Scientist: The target is the ribosome-associated translation inhibitor RaiA from Flavobacteriaceae: MEAIFEFVQLDKSENLESFTQKKLNKLENKYNWIVRANVFFKRDENQKPDGYICEIKLSVPGPEIFAQSNENSFEAAIAQTVSDLERQCSKRKAKMTSH

The starting binder is a nanobody: QVQLVESGGGSVQAGGSLRLSCAASGNIFLVLNYGWFRQGPGKEREGVASISEIDDSTYYTDSVKGRFTISQDNAKNTIYLQMNSLKPEDTAMYFCAGSTRFDITGVPASDFQYWGRGTQVTVSS

Structure prediction before any mutation:
């Protein structure tokens, strides 16, 4: 799937992009109706040791699916955010099949 | 709730090869590292190899370096352990494990939260 990355006042990280892309591709394998992802990385220094924020917006049939996580690393935030997206995709899939 | 199911174990003569597979299912999006562990008769469980879901970096314990290779197929959610040049001391129950920790060094069992039931590997002289 196509993913568009934005590092909000942060240096770009090819490693974080590659890891996020890997997780999103696994999600698309399960939910093939996902069109695109917009991924945002933010750092809130006031929340140490947390404040590593990942936000992902999925373009899907119907309303946009969104999740956000704040963890003690970007890697943990990515994993939790994609897990939350999967939960929402599961609900959306159930809604599609019941109509 | 990550489920890990190992397969590919069996009996083989020394010098032979086996390939173990670990099928991962459930909430696999939380997993940041996969590992292979083994436990011989009357021995403590020891780490064998690991692979990072973050950057695909790998670790091997010294006794298997050059003989064992960990790899994965992301499309199948399957982790592999290719075991070559097998020795009798490689005889053990082999376990697949998963970790939600990003900062693992080596393969300490305490860093892994999800465990398969294991597959037996027996290497005869």
């Amino acid at each position: 799937m196509e993913a568009i990355f934005e590092f909000v006042q942060l240096d770009k990280s090819e490693n974080l992009e590659s890891f996020t892309q890997k997780k999103l591709n696994k999600l698309e394998n399960k939910y093939n109706w996902i069109v695109r992802a917009n991924v945002f990385f933010k750092r809130d220094e006031n929340q140490k040791p947390d404040g590593y924020i990942c936000e992902i917006k999925l373009s899907v049939p119907g309303p946009e699916i969104f999740a956000q996580s704040n963890e003690n690393s970007f890697e943990a935030a990515i994993a939790q955010t994609v897990s939350d997206l999967e939960r929402q995709c599961s609900k959306r899939k159930a809604k599609m099949t019941s109509h | 709730q990550v489920q890990l199911v190992e397969s590919g174990g069996g009996s083989v003569q020394a010098g032979g090869s086996l390939r173990l597979s670990c099928a991962a299912s459930g909430n696999i999006f939380l997993v940041l590292n996969y590992g292979w562990f083994r436990q011989g008769p009357g021995k403590e469980r020891e780490g064998v190899a690991s692979i990072s879901e973050i950057d695909d970096s790998t670790y091997y314990t010294d006794s298997v370096k050059g003989r064992f290779t960990i790899s994965q197929d992301n499309a199948k959610n399957t982790i592999y352990l290719q075991m070559n040049s097998l020795k009798p001391e490689d005889t053990a129950m082999y376990f697949c494990a998963g970790s939600t920790r990003f900062d693992i060094t080596g393969v300490p069992a305490s860093d892994f939260q999800y465990w398969g039931r294991g597959t037996q590997v027996t290497v005869s002289s």

Where do they meet?

Colleague: On a mostly helical face of RaiA. Every structure and effect I describe is a model's prediction, unverified by measurement. Numbering runs sequentially along each chain, without an antibody scheme.

In the binder's CDR1 loop, Phe29 lies against target Lys26, Leu27, Val82, Ser83 and Glu86, while Leu32 meets target Phe19. In CDR2, Ile54 touches target Phe19 and Glu75, and Glu53 and Asp56 form salt bridges with target Lys26 and Lys22, respectively. In CDR3, Phe102 rests on target Ser73.

Scientist: Call the best design so far the parent. Is binding preserved, improved, or reduced following the binder replacements Ile28→Tyr, Phe29→Trp, Leu32→Lys and Phe102→Leu?

Colleague: Greatly reduced, the model predicts, with no reliable placement on the target. Tryptophan may crowd the space Phe29 fills, and lysine brings charge beside target Phe19, but neither is tested alone.

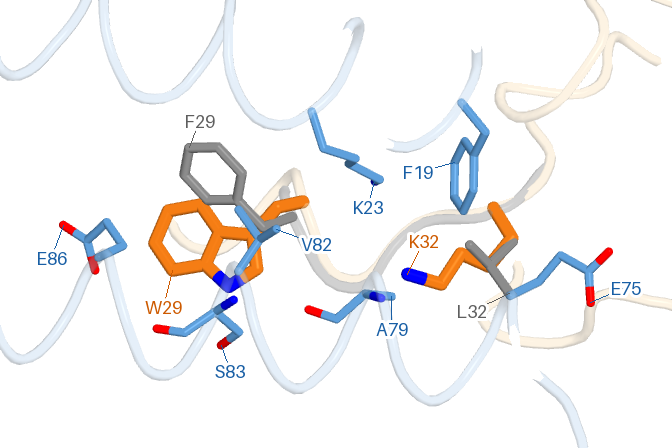
Phe29→Trp and Leu32→Lys are overlaid on the parent's pose near target Phe19 and Val82, with old side chains gray, new ones orange and target residues blue. Only one of the repeated predictions is pictured each time, with dashes for its possible hydrogen bonds; some don't hold up in repeat predictions, and the text doesn't count them.

Scientist: Do Phe29→Met, Leu32→Ile and Ile54→Tyr leave affinity intact?

Colleague: No, predicted affinity drops sharply. Tyr54 gains a hydrogen bond to target Glu75, but Met29 misses target Glu86, and Ile32 shifts from target Phe19 to Ala79. Binder Asn27 and Phe102 lose their contacts too. The losses apparently outweigh the gain.

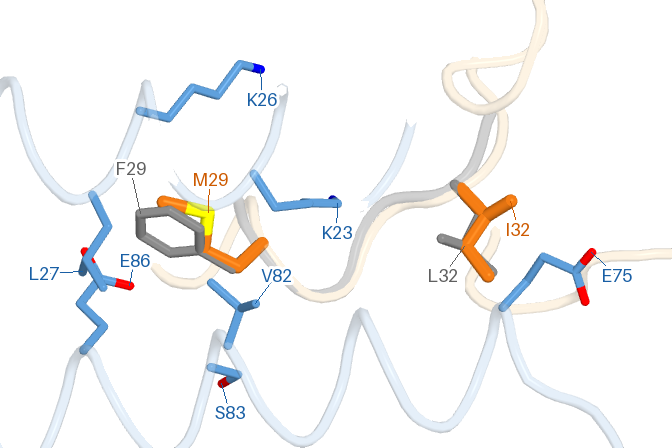
Phe29→Met and Leu32→Ile appear with target Leu27, Glu75 and Glu86.

Scientist: Is binding preserved in the Asn27→Ser, Phe29→Ala, Val31→Thr and Ile54→Glu variant?

Colleague: No, it's predicted to be much weaker, and the pose is uncertain. Alanine removes a broadly contacting ring, while Glu54 could repel target Glu75.

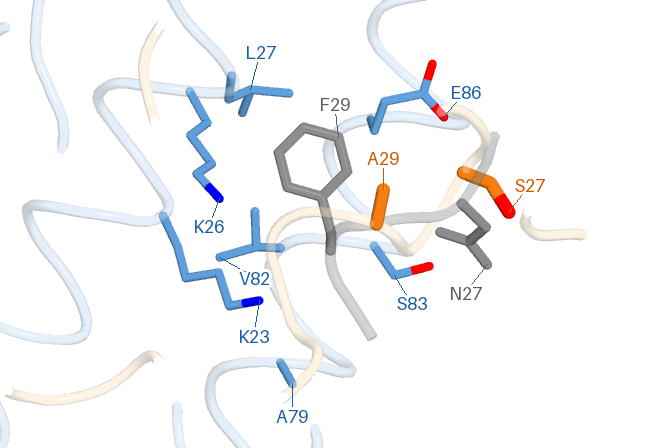
Phe29→Ala and Asn27→Ser are overlaid on the parent's pose near target Ser83 and Glu86.

Scientist: Is binding preserved, improved, or reduced following Leu30→Met, Glu53→Trp and Ile54→Ser?

Colleague: Heavily reduced in the model, which finds no dependable complex. Tryptophan cannot keep the salt bridge to target Lys26, and serine probably covers target Phe19 poorly.

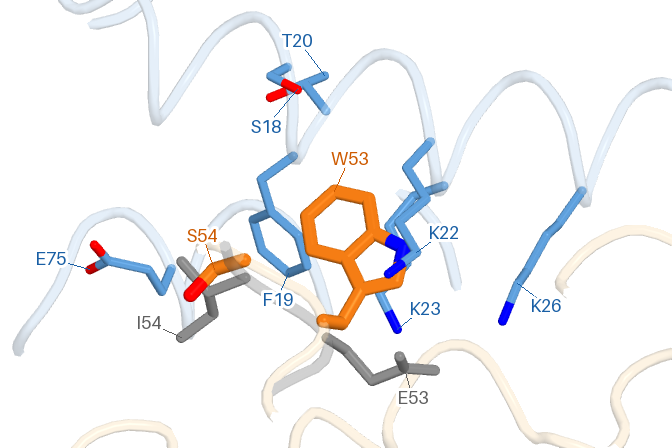
Glu53→Trp and Ile54→Ser are overlaid on the parent's pose near target Phe19 and Lys26.

Scientist: Do Phe29→Asn, Ile54→Glu and Phe102→Leu leave affinity intact?

Colleague: No, computed affinity falls steeply, with no clear docking. Positions 29 and 54 turn polar, which plausibly leaves target Leu27, Val82 and Phe19 without nonpolar partners.

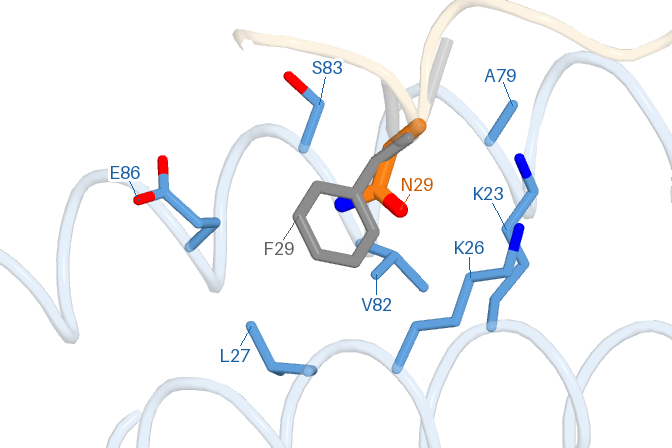
Phe29→Asn is overlaid on the parent's pose near target Leu27 and Val82.

Scientist: Is binding preserved with Asn27→Ser, Ile54→Leu and Phe102→Asn?

Colleague: No, it's expected to be far weaker. Leu54 keeps isoleucine's partners, and Asn102 forms hydrogen bonds to target Ser73 and Glu75, but the shorter Ser27 loses the bond to target Ser83. That loss may matter, though the contacts hardly explain so large a drop.

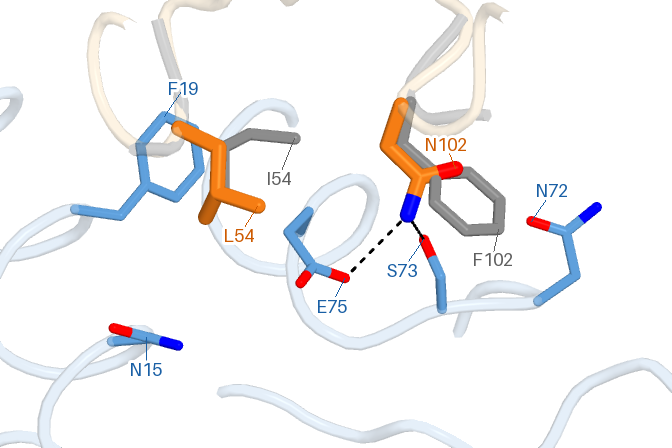
Phe102→Asn and Ile54→Leu appear with target Phe19, Ser73 and Glu75.

Scientist: Is binding preserved, improved, or reduced following Ile54→Phe, Asp56→Gly and, in CDR3, Ser110→Ala?

Colleague: Reduced, by prediction. Phe54 additionally reaches target Asn15, and binder framework residue Asn77 gains a hydrogen bond to target Lys26. However, the salt bridges from binder positions 53 and 56 disappear, as does Phe102's contact, which may cost more. Position 110 has no lasting contact either way.

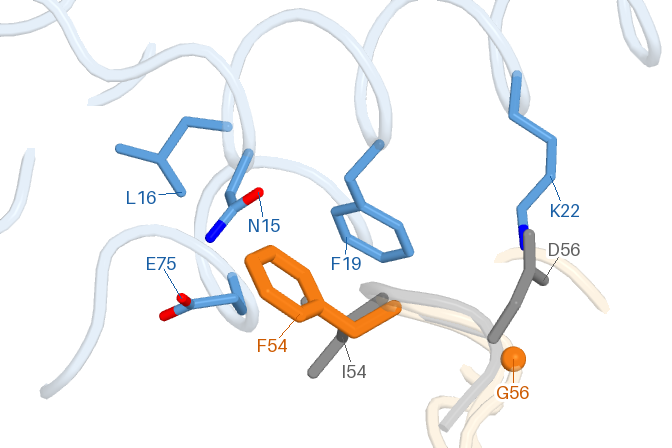
Ile54→Phe and Asp56→Gly appear with target Asn15, Phe19 and Lys22.

Scientist: Do Ile28→Leu, Leu32→Glu and Phe102→Leu leave affinity intact?

Colleague: No, modelled affinity drops a long way, and the placement is unreliable. Binder Ile28 only grazes target Lys23, so the likelier culprit is the charge at position 32, next to target Phe19.

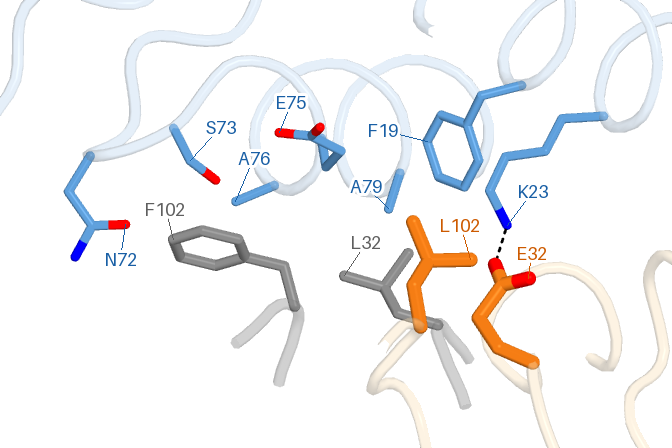
Leu32→Glu and Phe102→Leu appear with target Phe19, Ser73 and Glu75.

Scientist: Is binding preserved in the Phe29→Tyr, Leu30→Phe, Ser52→Arg and Ile54→Tyr variant?

Colleague: No, it's predicted to be greatly reduced, without a settled pose. Every side chain grows, so crowding is possible, and Arg52 puts positive charge where serine brushes target Lys22. This step cannot separate those effects.

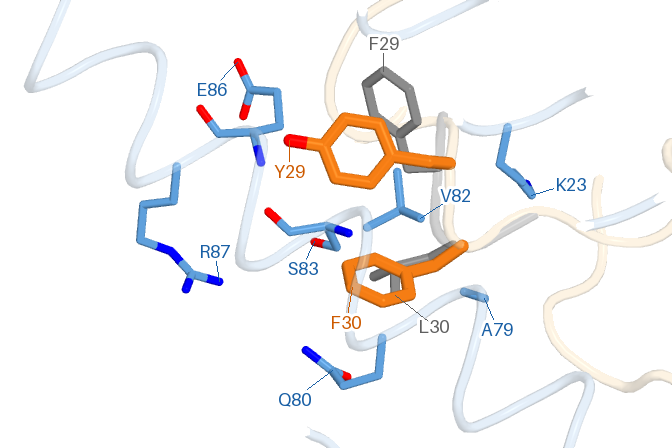
Phe29→Tyr and Leu30→Phe are overlaid on the parent's pose near target Gln80 and Ser83.

Scientist: Is binding preserved, improved, or reduced following Asn27→Leu, Leu32→Met and Ile54→Asn?

Colleague: Much reduced in the prediction, with no trustworthy arrangement. Leucine's side chain cannot hydrogen-bond to target Ser83, and asparagine probably suits target Phe19 less than isoleucine does.

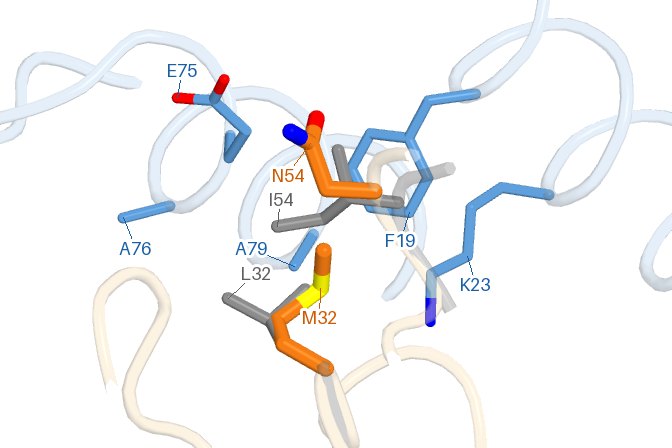
Ile54→Asn and Leu32→Met are overlaid on the parent's pose near target Phe19 and Glu75.

Scientist: Do Phe29→Leu, Leu32→Arg, Ser52→Glu and Ile54→Leu leave affinity intact?

Colleague: No, expected affinity plunges, and the model cannot place the binder with confidence. Position 29 loses its ring, and position 32 again brings charge toward target Phe19. Either could be responsible.

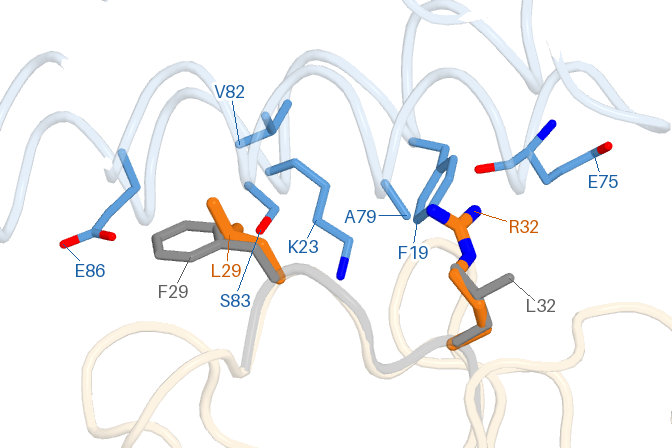
Phe29→Leu and Leu32→Arg are overlaid on the parent's pose near target Phe19 and Val82.

Scientist: Is binding preserved with Ile28→Thr, Glu53→Leu, Ile54→Phe and Ala109→Glu?

Colleague: No, it's computed to be far weaker, with the pose in doubt. Ala109, in CDR3, has no stable contact to lose. Removing the acid that pairs with target Lys26 seems a more likely cause.

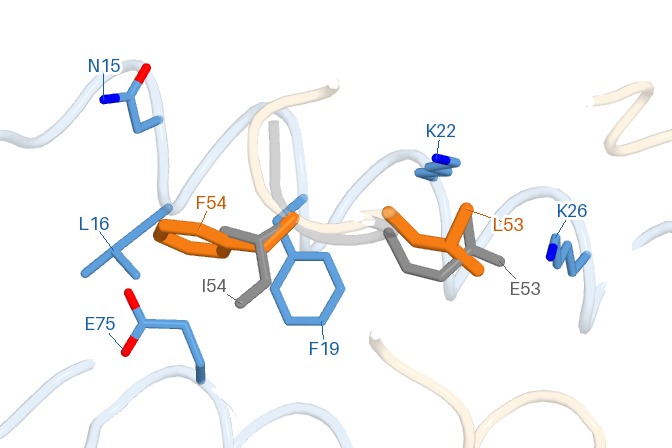
Ile54→Phe and Glu53→Leu are overlaid on the parent's pose near target Phe19 and Lys26.

Scientist: Is binding preserved, improved, or reduced following Ile54→Phe, Phe102→Leu, Ile104→Leu and Thr105→Pro?

Colleague: Reduced, the model says. Phe54 again adds target Asn15, and position 102 trades target Ser73 for Glu75. Binder positions 104 and 105 make no persistent contact before or after. The contacts don't explain the decline.

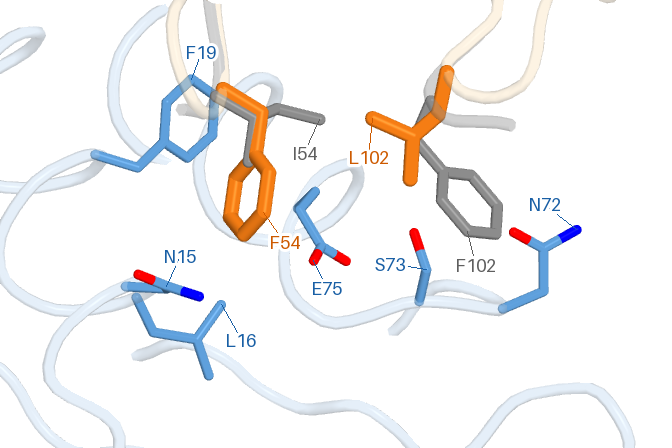
Ile54→Phe and Phe102→Leu appear with target Asn15, Phe19, Ser73 and Glu75.

Scientist: Do Phe29→Tyr, Leu30→Gly, Val31→Ile and Asp56→Asn leave affinity intact?

Colleague: Predicted affinity actually increases, and this variant becomes the parent. Tyr29 keeps phenylalanine's contacts, and the backbone hydrogen bonds linking positions 29 and 31 to target Lys23 survive. Gly30 gives up leucine's packing against target Gln80 and Ser83, while binder Asn27 gains hydrogen bonds to target Glu86 and the backbone of target Ser83.

Perhaps glycine lets CDR1 settle closer, though no replacement is isolated. The gain comes despite losing the salt bridges from binder positions 53 and 56.

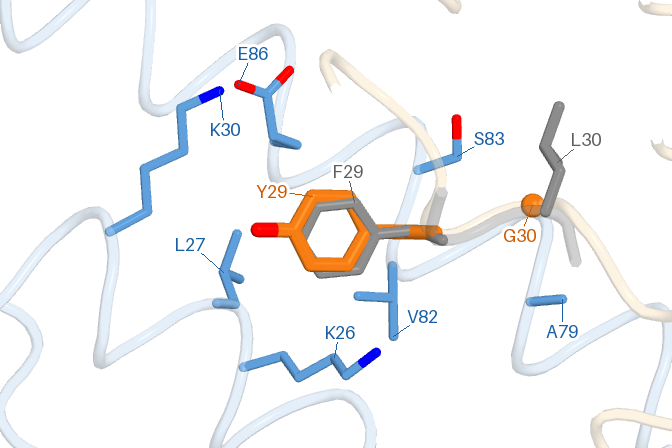
Phe29→Tyr and Leu30→Gly appear with target Leu27, Ala79, Ser83 and Glu86.

Scientist: Is binding preserved in the Glu53→Asp, Ile54→Val and Phe102→Leu variant?

Colleague: Preserved and improved, by prediction, so these replacements join the parent. Glu53 only skims target Phe19 and Lys22 before this step, whereas Asp53 forms salt bridges with target Lys22 and Lys23, plus a backbone hydrogen bond with that Lys22. Val54 keeps isoleucine's partners, Leu102 retains target Glu75 but leaves Ser73, and binder Leu32 gains contact with target Glu75. The shorter acid may fit the lysines better, but the other replacements could contribute.

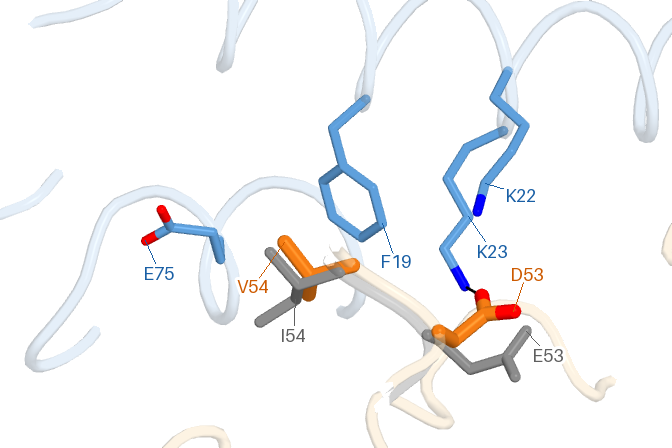
Glu53→Asp and Ile54→Val appear with target Phe19, Lys22, Lys23 and Glu75.

Scientist: Is binding preserved, improved, or reduced following Ile28→Phe, Tyr29→Lys and Gly30→Asn?

Colleague: Severely reduced in the model, with no convincing pose. Lysine replaces a ring with positive charge near target Lys26, Leu27 and Val82, probably a poor match. Its enlarged neighbours may also crowd the loop.

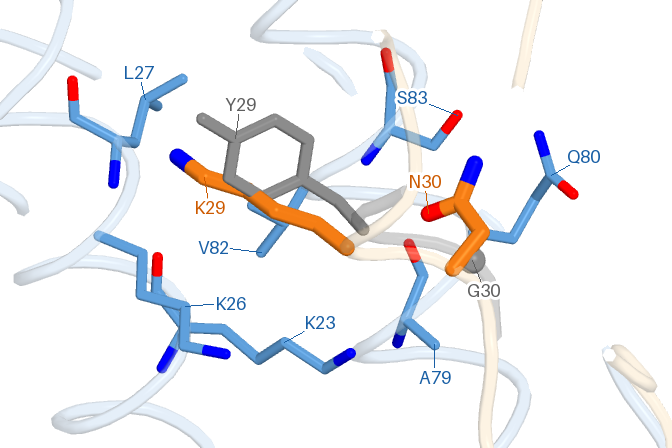
Tyr29→Lys and Gly30→Asn are overlaid on the parent's pose near target Lys26 and Val82.

Scientist: Do Tyr29→Phe, Gly30→Leu, Asp53→Leu and Leu102→Tyr leave affinity intact?

Colleague: No, predicted affinity drops sharply, and the complex is uncertain. Restoring Phe29 and Leu30 may undo the improved CDR1 fit, and Leu53 cannot form salt bridges with target Lys22 and Lys23. Tyr102's share is unknown.

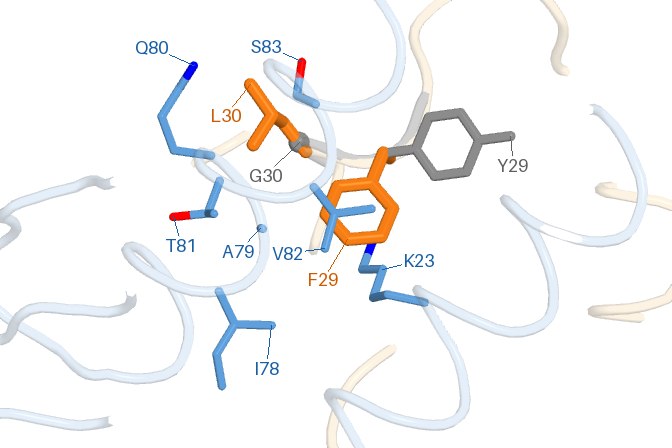
Tyr29→Phe and Gly30→Leu are overlaid on the parent's pose near target Ala79 and Ser83.

Scientist: Which design is best overall?

Colleague: The one carrying Phe29→Tyr, Leu30→Gly, Val31→Ile, Glu53→Asp, Ile54→Val, Asp56→Asn and Phe102→Leu. It has a confidently modelled interface and is predicted to bind far better than the start: QVQLVESGGGSVQAGGSLRLSCAASGNIYGILNYGWFRQGPGKEREGVASISDVDNSTYYTDSVKGRFTISQDNAKNTIYLQMNSLKPEDTAMYFCAGSTRLDITGVPASDFQYWGRGTQVTVSS

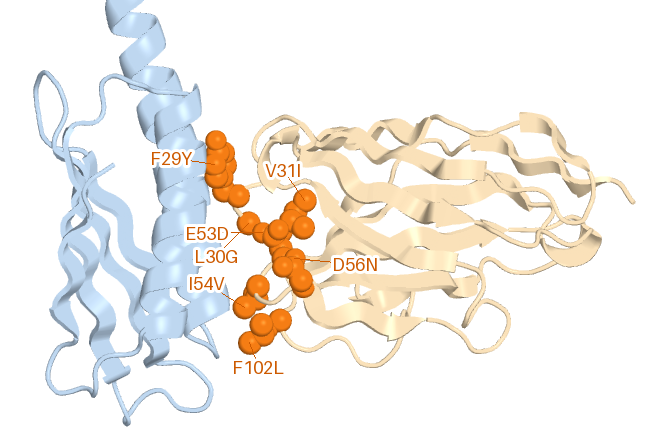
The final complex shows the target in pale blue and the binder in pale orange, with side chains that differ from the start as orange spheres.

Scientist: What does this target want from a binder?

Colleague: Replacements always come in groups here, so each preference is an inference. In CDR1, the predictions favor tyrosine or phenylalanine at 29 against target Leu27 and Val82, with the best design pairing tyrosine with a small Gly30. They favor Asn27 for hydrogen bonds to target Ser83 and Glu86, and a loop that keeps its backbone bonds with target Lys23.

Around target Phe19 they favor modest nonpolar side chains: Leu32, and valine or isoleucine at 54. The target's lysines suit an acid at binder position 53, aspartate in the best design, while the acid at 56 appears dispensable. Framework Asn74 and Asn77 add contact with target Lys26, and Leu102 with target Glu75.

The predictions disfavor designs with charge at binder position 32, a nonaromatic residue or tryptophan at 29, a nonpolar residue at 53, or a polar or aromatic one at 54.